Substitutions in a minibinder against a Woesebacteria protein

The target was a pyridoxamine 5'-phosphate oxidase N-terminal domain-containing protein from Candidatus Woesebacteria, and the sequence used may represent just one domain of it.

Target sequence: MIKDLNKLARKIIQENQYVTIATSDKNGNPWISAVVYAYDKDWNFYFISIPSSKHCQNIKNNKRVVVAIFDSHQLLGEGVGLQIEGEAIMVDIKDTPKVATIYFGRKYPYGKVAHNAGQYIKRFMKKGELYRFYKIRQTTFWMNDPNSKIDLRVEVKL

Its site was mostly helical, made of residues between I93 and G105 and between A114 and M125, with R132 on a strand. The binder was a 94-residue minibinder that faced this site with its second and third helices and a loop.

Starting design: DDEENVEKLKELIGELKKILKKYPNDDGVDIVEFVIYVLENLIQEGQVPVDDVIDILEDLIDFVEIFRNMDGGNESLDEIISALKRVRDELKKR

Predicted complex (target, then binder):
Amino acid sequence: MIKDLNKLARKIIQENQYVTIATSDKNGNPWISAVVYAYDKDWNFYFISIPSSKHCQNIKNNKRVVVAIFDSHQLLGEGVGLQIEGEAIMVDIKDTPKVATIYFGRKYPYGKVAHNAGQYIKRFMKKGELYRFYKIRQTTFWMNDPNSKIDLRVEVKL
Amino acid sequence: DDEENVEKLKELIGELKKILKKYPNDDGVDIVEFVIYVLENLIQEGQVPVDDVIDILEDLIDFVEIFRNMDGGNESLDEIISALKRVRDELKKR
Repeated sequence: MIKDLNKLARKIIQENQYVTIATSDKNGNPWISAVVYAYDKDWNFYFISIPSSKHCQNIKNNKRVVVAIFDSHQLLGEGVGLQIEGEAIMVDIKDTPKVATIYFGRKYPYGKVAHNAGQYIKRFMKKGELYRFYKIRQTTFWMNDPNSKIDLRVEVKL
Repeated sequence: DDEENVEKLKELIGELKKILKKYPNDDGVDIVEFVIYVLENLIQEGQVPVDDVIDILEDLIDFVEIFRNMDGGNESLDEIISALKRVRDELKKR
């Protein structure tokens, strides 16, 4: 029977560690990147990256992103995943402590990011701003419908 | 009074730098340096309304607590948290 899709979507977010981010430049040329994420109570996402990276340069010029979250070890025929539309921005200095708390404070299912936080923090303060936080403000969640016989994507309201 | 808030933050930064020198080999050095970095950049960006400063101090306290709890006690982090809380409380009284 139909499962609670909202509960399933929350489970997918809570049980995974990486998002795959689709970005594009001004001309629509696509790029894809995998990053470790955290999230807040409103299911917005946060990650840390180097501003000179291709996905961060794309974000600077085109805020629109789509991300995917899924467990690649799911049984064949039973797989579910999320596609999430949103806008990504670099986090400014005044919000950085709050985002750092979210990112390093998340209880990750397979590791402890806070254990290695010194390495990330050290690079944050280097000349050239080698690490910065980014926020993905989500707008729409999509999930494949596990109760459908066809490959159907449905919107989920979290 | 943004100018008064800036002076409070400068005093706090000075205190944090003294704590850093007191514990130069503490495992928490990177965390303390991050706190100083945020406060210094906040001052440089200009306007520091008191409500924003209080919020940032509360966020910094929460951030440092993550790492203090990991070590089961850390003298530099204990002193940083105490200094941040004192300045937050002083600002709340105004």

All structures and effects on binding described here came from prediction, and none was measured in a laboratory. Each candidate was built from the current lead, the best design up to that point, and compared with it. Substitutions always refer to the binder.

The first candidate was F63H. In the binder's third helix, F63 lay against target A100, F104 and I121 and made a backbone hydrogen bond to T101. With histidine present, the binder's hold was predicted to loosen greatly, and the substitution was dropped. No reliable placement emerged for H63, so its contacts could not be read. A polar ring was probably a poor match for such hydrophobic surroundings.

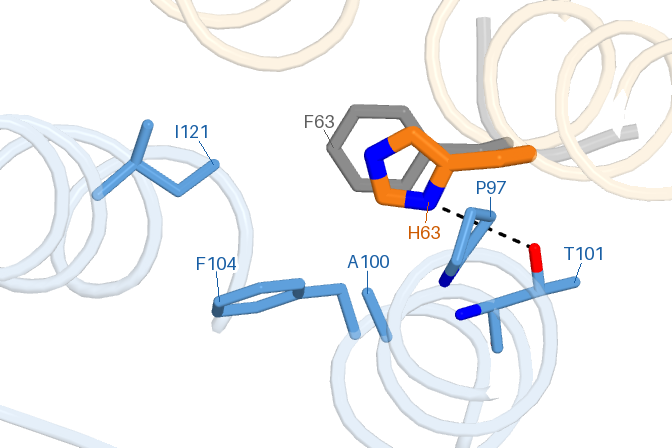
F63H is shown with target P97, A100, T101, F104 and I121, with the old side chain gray, the new one orange and target residues blue, as in all close-ups. Each close-up shows one of several predicted models, with close polar atoms joined by dashes; the description keeps to bonds found in a majority of the models.

Next came V38F+L42E, both in the second helix. V38 touched target I93 and P97, while L42 only grazed K94. When the pair was introduced, the model showed much looser binding, and the lead stayed as it was. F38 met K94 and P97 but missed I93, and E42 found no stable partner. Binder E33 also lost target M125, Y37 its hydrogen bond to R132, and N41 its contact with I93. Either the bulky ring or the new charge could have unsettled the helix.

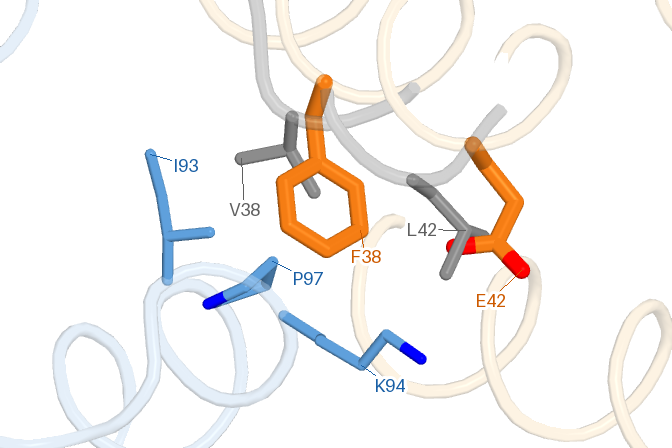
V38F+L42E is shown with target I93, K94 and P97.

Y37W changed a second-helix tyrosine that rested on target I93, F124 and M125 and hydrogen-bonded to R132. This variant was expected to bind more tightly, and it became the current lead. W37 kept the hydrophobic partners and lay against R132 in place of the hydrogen bond. The broader indole ring plausibly covered this patch better, and arginine often packs well on an aromatic face.

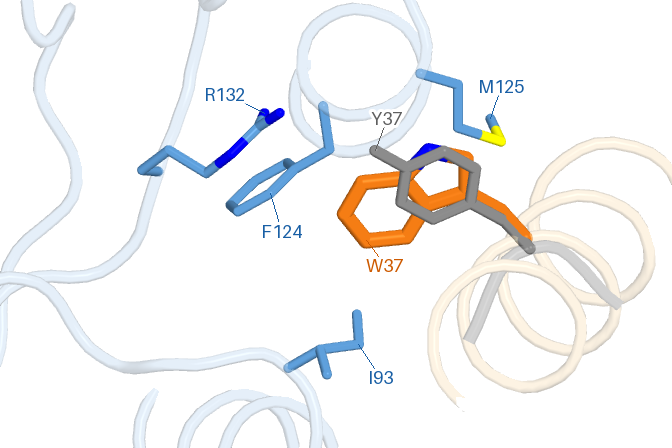
Y37W is shown with target I93, F124, M125 and R132.

In D59S+M70I, the original D59 sat in the third helix against target P97 and K98, and M70, in the following loop, touched A114 and H115. Predicted engagement of the target waned, so the pair was set aside. S59 retained both neighbors, whereas I70 touched only A114. Removing a negative charge near K98 and shortening the loop side chain were both possible causes.

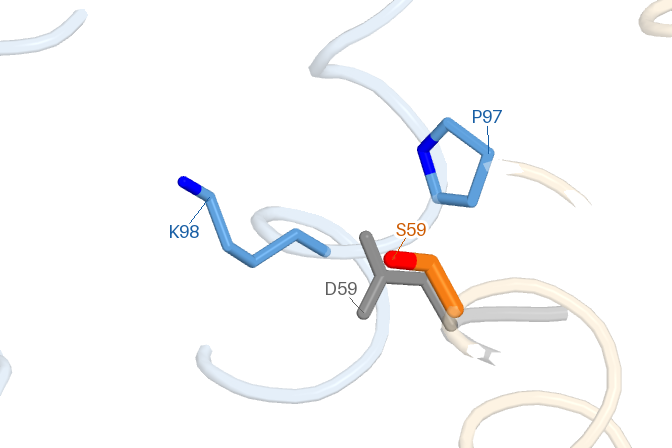
D59S is shown with target P97 and K98.

M70I was then tried alone, again replacing the methionine beside target A114 and H115. With only this substitution present, the modelled hold stayed about the same, and the lead was unchanged. I70 kept both contacts, so either hydrophobic side chain seemed adequate. This pointed to D59S, alone or in combination, as the source of the preceding loss.

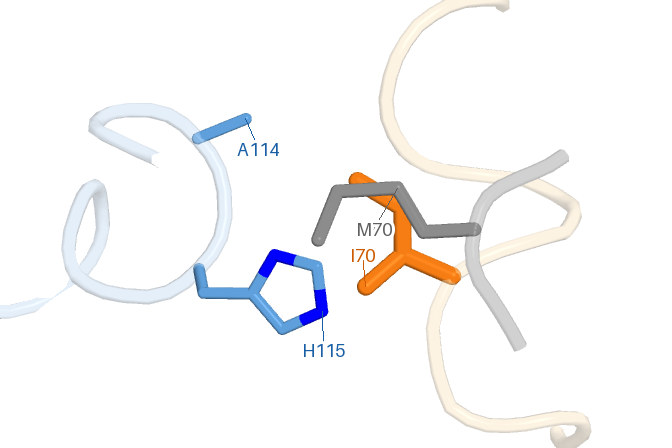
M70I is shown with target A114 and H115.

N41Y replaced a second-helix asparagine that leaned on target I93. Introducing it gave looser predicted binding, and it was not kept. Y41 hydrogen-bonded to target D92 and touched I93 and K94, but binder V38 and E45 both lost I93, and F34 traded F124 for P97. The ring may have made its own contacts by displacing its neighbors, a reminder that a new hydrogen bond need not improve an interface.

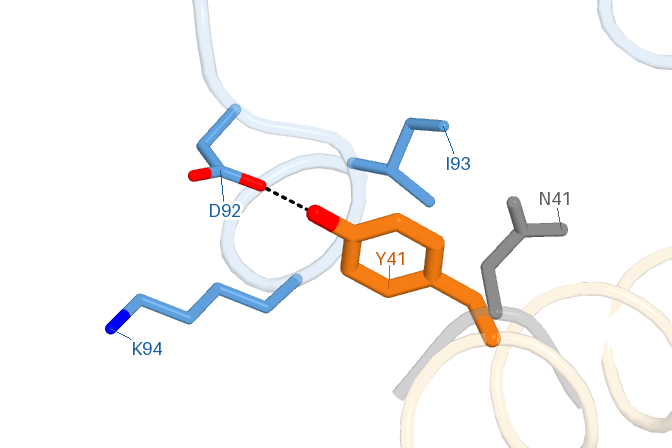
N41Y is shown with target D92, I93 and K94.

D30A+F63L involved both helices. In the current lead, D30 of the second helix touched target G118 and formed a salt bridge with K122, while F63 contacted A100, T101, F104 and I121. The variant was expected to bind far more weakly and was discarded. A30 still touched K122 but could not pair with its charge, and L63 kept only A100. Binder I66 also lost target F104, and F67 lost A114. With both ends of the change disturbed, neither substitution could be singled out.

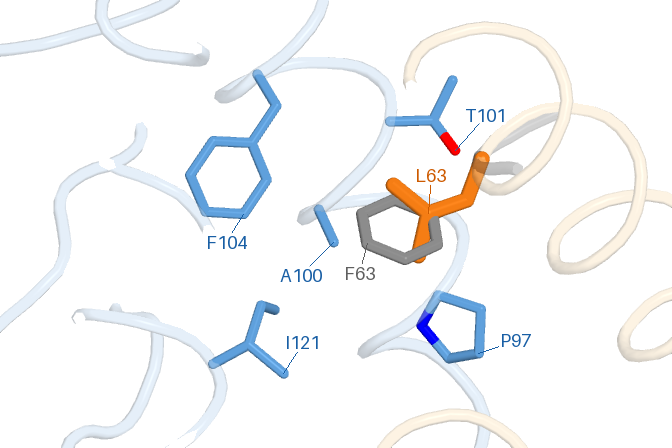
F63L is shown with target P97, A100, T101, F104 and I121.

D30N replaced the same aspartate, next to target G118 and paired with K122, with a side chain of similar size. Engagement waned sharply in the prediction, and the lead kept D30. N30 still touched both residues, but the salt bridge was gone, and binder I66 lost target F104. Since asparagine preserves the shape and removes the charge, the attraction to K122 was probably what mattered.

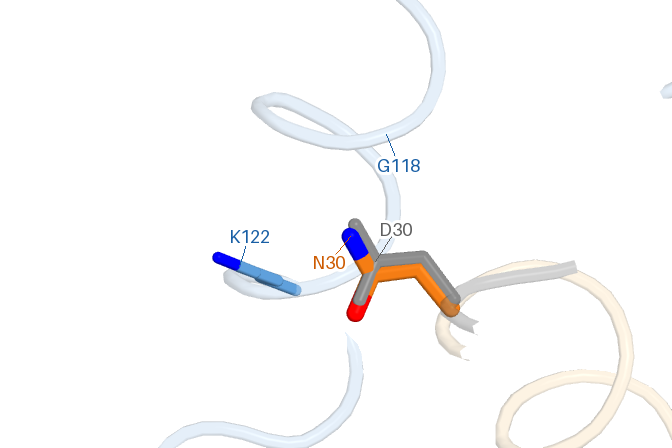
D30N is shown with target G118 and K122.

N41I+D59Q altered the asparagine on target I93 and the aspartate beside P97 and K98. With both present, the hold was computed to loosen greatly, and neither went forward. I41 stayed on I93, while Q59 kept its neighbors and added hydrogen bonds to the backbone of K94 and K98. Binder E45 lost target I93, and I66 lost F104. As with serine, removing the charge at position 59 may have been costly, although I41 could equally have contributed.

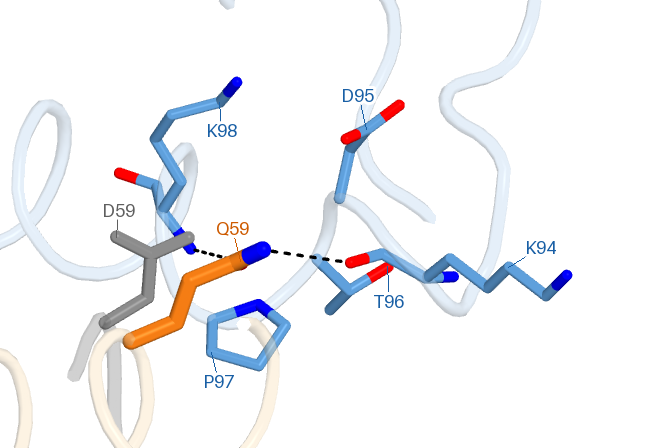
D59Q is shown with target K94, D95, T96, P97 and K98.

F34M changed a second-helix ring set against target T96, I121 and F124. Once methionine was introduced, the model indicated looser binding, so F34 remained. M34 kept those partners and reached M125, and binder F63 gained P97. However, V38 and E45 lost target I93, and I56 lost K94. A rigid ring perhaps seated the helix better than a flexible chain did.

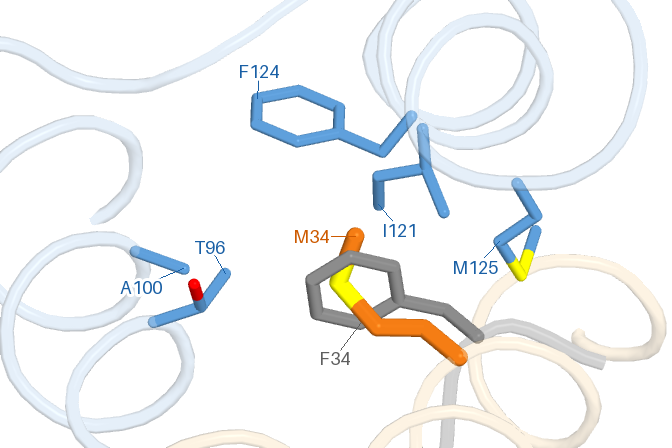
F34M is shown with target T96, A100, I121, F124 and M125.

V38I+L42F returned to the valine on target I93 and P97 and to the leucine that, in this lead, only brushed I93. The variant was expected to bind more tightly and became the current lead, carrying Y37W with it. I38 added T96 to the valine's partners, and F42 lay against I93 and K94. Binder I56 gained target P97, while F63 lost I121 and I66 lost F104. Fuller hydrophobic coverage around I93 likely outweighed those losses, though the credit belonged to the pair.

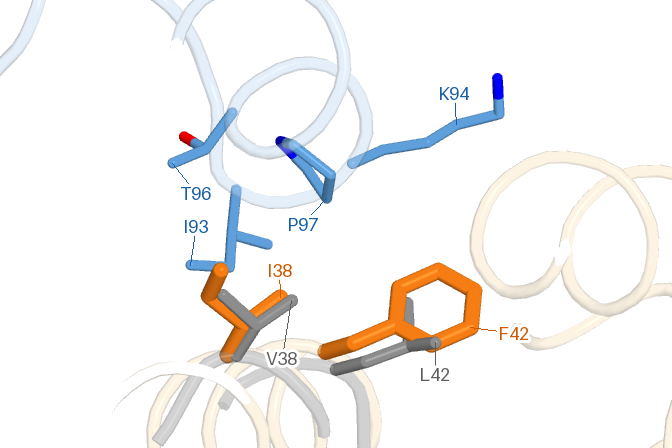
V38I+L42F is shown with target I93, K94, T96 and P97.

F67Y added a hydroxyl to a third-helix ring that contacted target F104, A114 and A117. Modelled engagement waned, and the substitution was dropped. Y67 touched A117 and G118, having left F104 and A114. Binder I31 gained target I121, but F42 lost I93 and M70 lost H115. The hydroxyl may have been hard to accommodate on this nonpolar patch, shifting the ring.

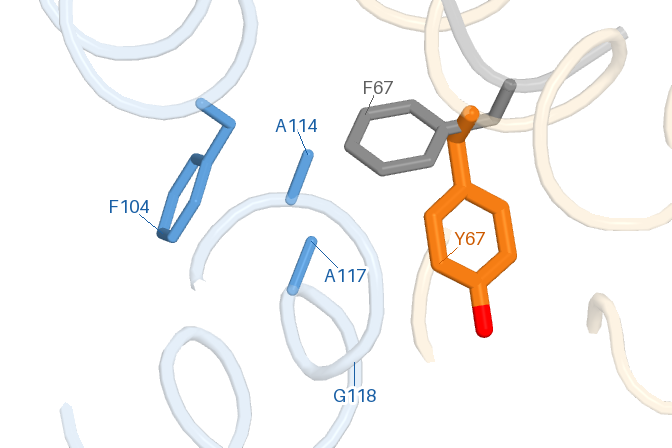
F67Y is shown with target F104, A114, A117 and G118.

F42W enlarged the ring lying on target I93 and K94. With tryptophan in place, the predicted hold was essentially unchanged, and the lead kept F42. W42 had the same partners, suggesting that there was room for a larger ring but little more for it to cover.

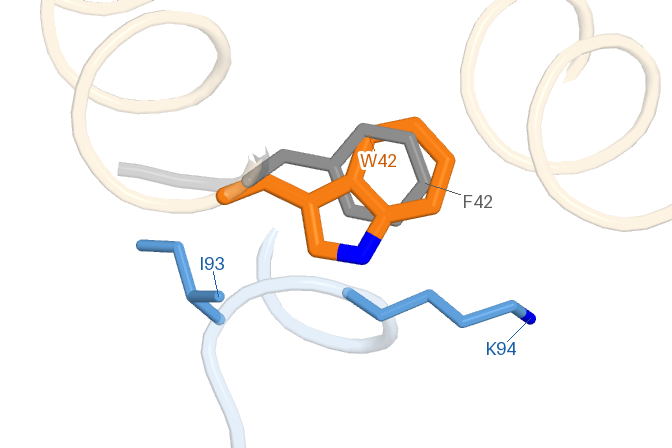
F42W is shown with target I93 and K94.

F63L was then tested alone. In this lead, F63 touched target A100 and F104 and made its backbone hydrogen bond to T101. Introducing leucine left computed binding about steady, so the lead did not change. L63 lost F104 but kept A100 and the hydrogen bond. Set beside F63H, this suggested that hydrophobicity mattered more here than a ring. It also implicated D30A in the earlier pair, although that had been built on a different lead.

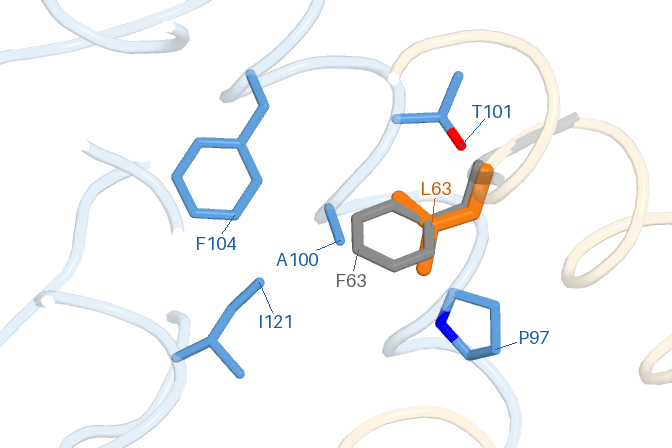
F63L is shown with target P97, A100, T101, F104 and I121.

D30N+E45K changed two acidic residues of the second helix: D30, which touched target G118 and paired with K122, and E45, which touched I93. The variant was expected to bind far more weakly and was set aside. N30 touched K122 without a salt bridge, and K45 stayed on I93. Binder F63 regained target I121, while F42 lost I93. D30N alone had already caused a large predicted loss, so the effect of the charge reversal at position 45 remained unknown.

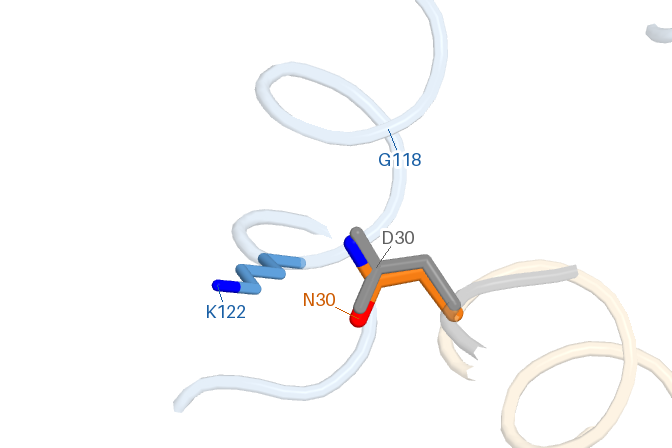
D30N is shown with target G118 and K122.

F42N+D52N replaced the ring on target I93 and K94 and a third-helix aspartate that also touched K94. Engagement was predicted to wane sharply, and neither substitution was kept. N42 made only glancing contact with K94, and N52 had no consistent partner. Binder F34 exchanged target F124 for T96 and F63 gained I121, but W37 lost R132 and I38 lost I93. Uncovering I93 and removing a negative charge near K94 could each have contributed.

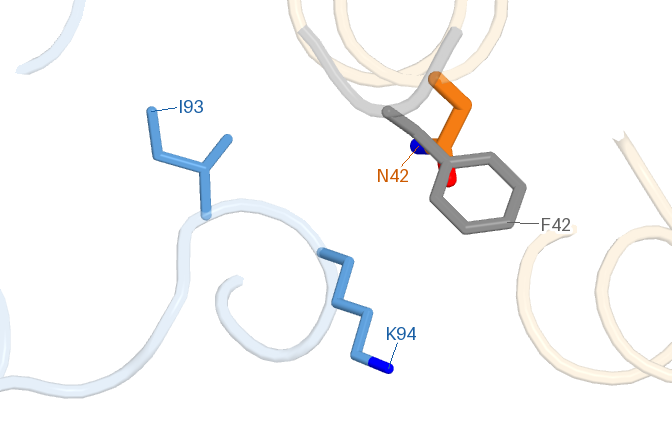
F42N is shown with target I93 and K94.

E33I+F63L combined a change to the second-helix glutamate on target M125 with one to the phenylalanine at A100, T101 and F104. With both present, the modelled hold loosened, and the lead stood. I33 still touched M125, and L63 kept A100 and the hydrogen bond to T101, while binder I38 lost target T96 and F42 lost I93. Because F63L alone had been tolerated on this lead, E33I or the combination was the likely cause, though the local contacts did not explain why.

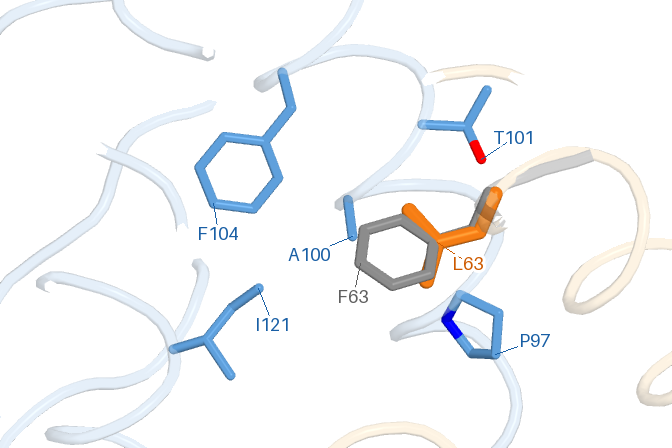
F63L is shown with target P97, A100, T101, F104 and I121.

The best design overall was therefore Y37W+V38I+L42F. It was predicted to bind far better than the starting design, and its interface was modelled with confidence.

Final design: DDEENVEKLKELIGELKKILKKYPNDDGVDIVEFVIWILENFIQEGQVPVDDVIDILEDLIDFVEIFRNMDGGNESLDEIISALKRVRDELKKR

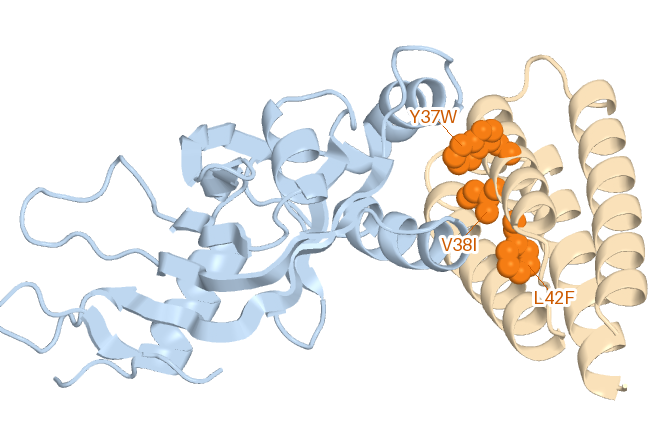
The whole final complex is shown with the target pale blue, the binder pale orange and the side chains that differ from the start as orange spheres.

Taken together, the predictions favored broad hydrophobic coverage by the binder's second helix. Tryptophan at position 37 spanned target I93, F124, M125 and R132, and phenylalanine at 34 met I121 and F124. Isoleucine at 38, together with phenylalanine or tryptophan at 42, covered the surface from I93 to P97. Further along the binder, the predictions favored phenylalanine or leucine at 63 against target A100, phenylalanine at 67 against F104, A114 and A117, and methionine or isoleucine at 70.

They also favored negative charge opposite the target's lysines, most clearly binder D30 with K122. The case for keeping D59 near K98, D52 near K94, and E33 was less direct, since these were changed only in pairs. The substitutions to avoid were neutral residues at 30, methionine at 34, tyrosine at 41 or 67, and histidine at 63. Phenylalanine at 38 and polar or charged residues at 42 also appeared only in pairs, but each of those pairs was predicted to bind much more weakly.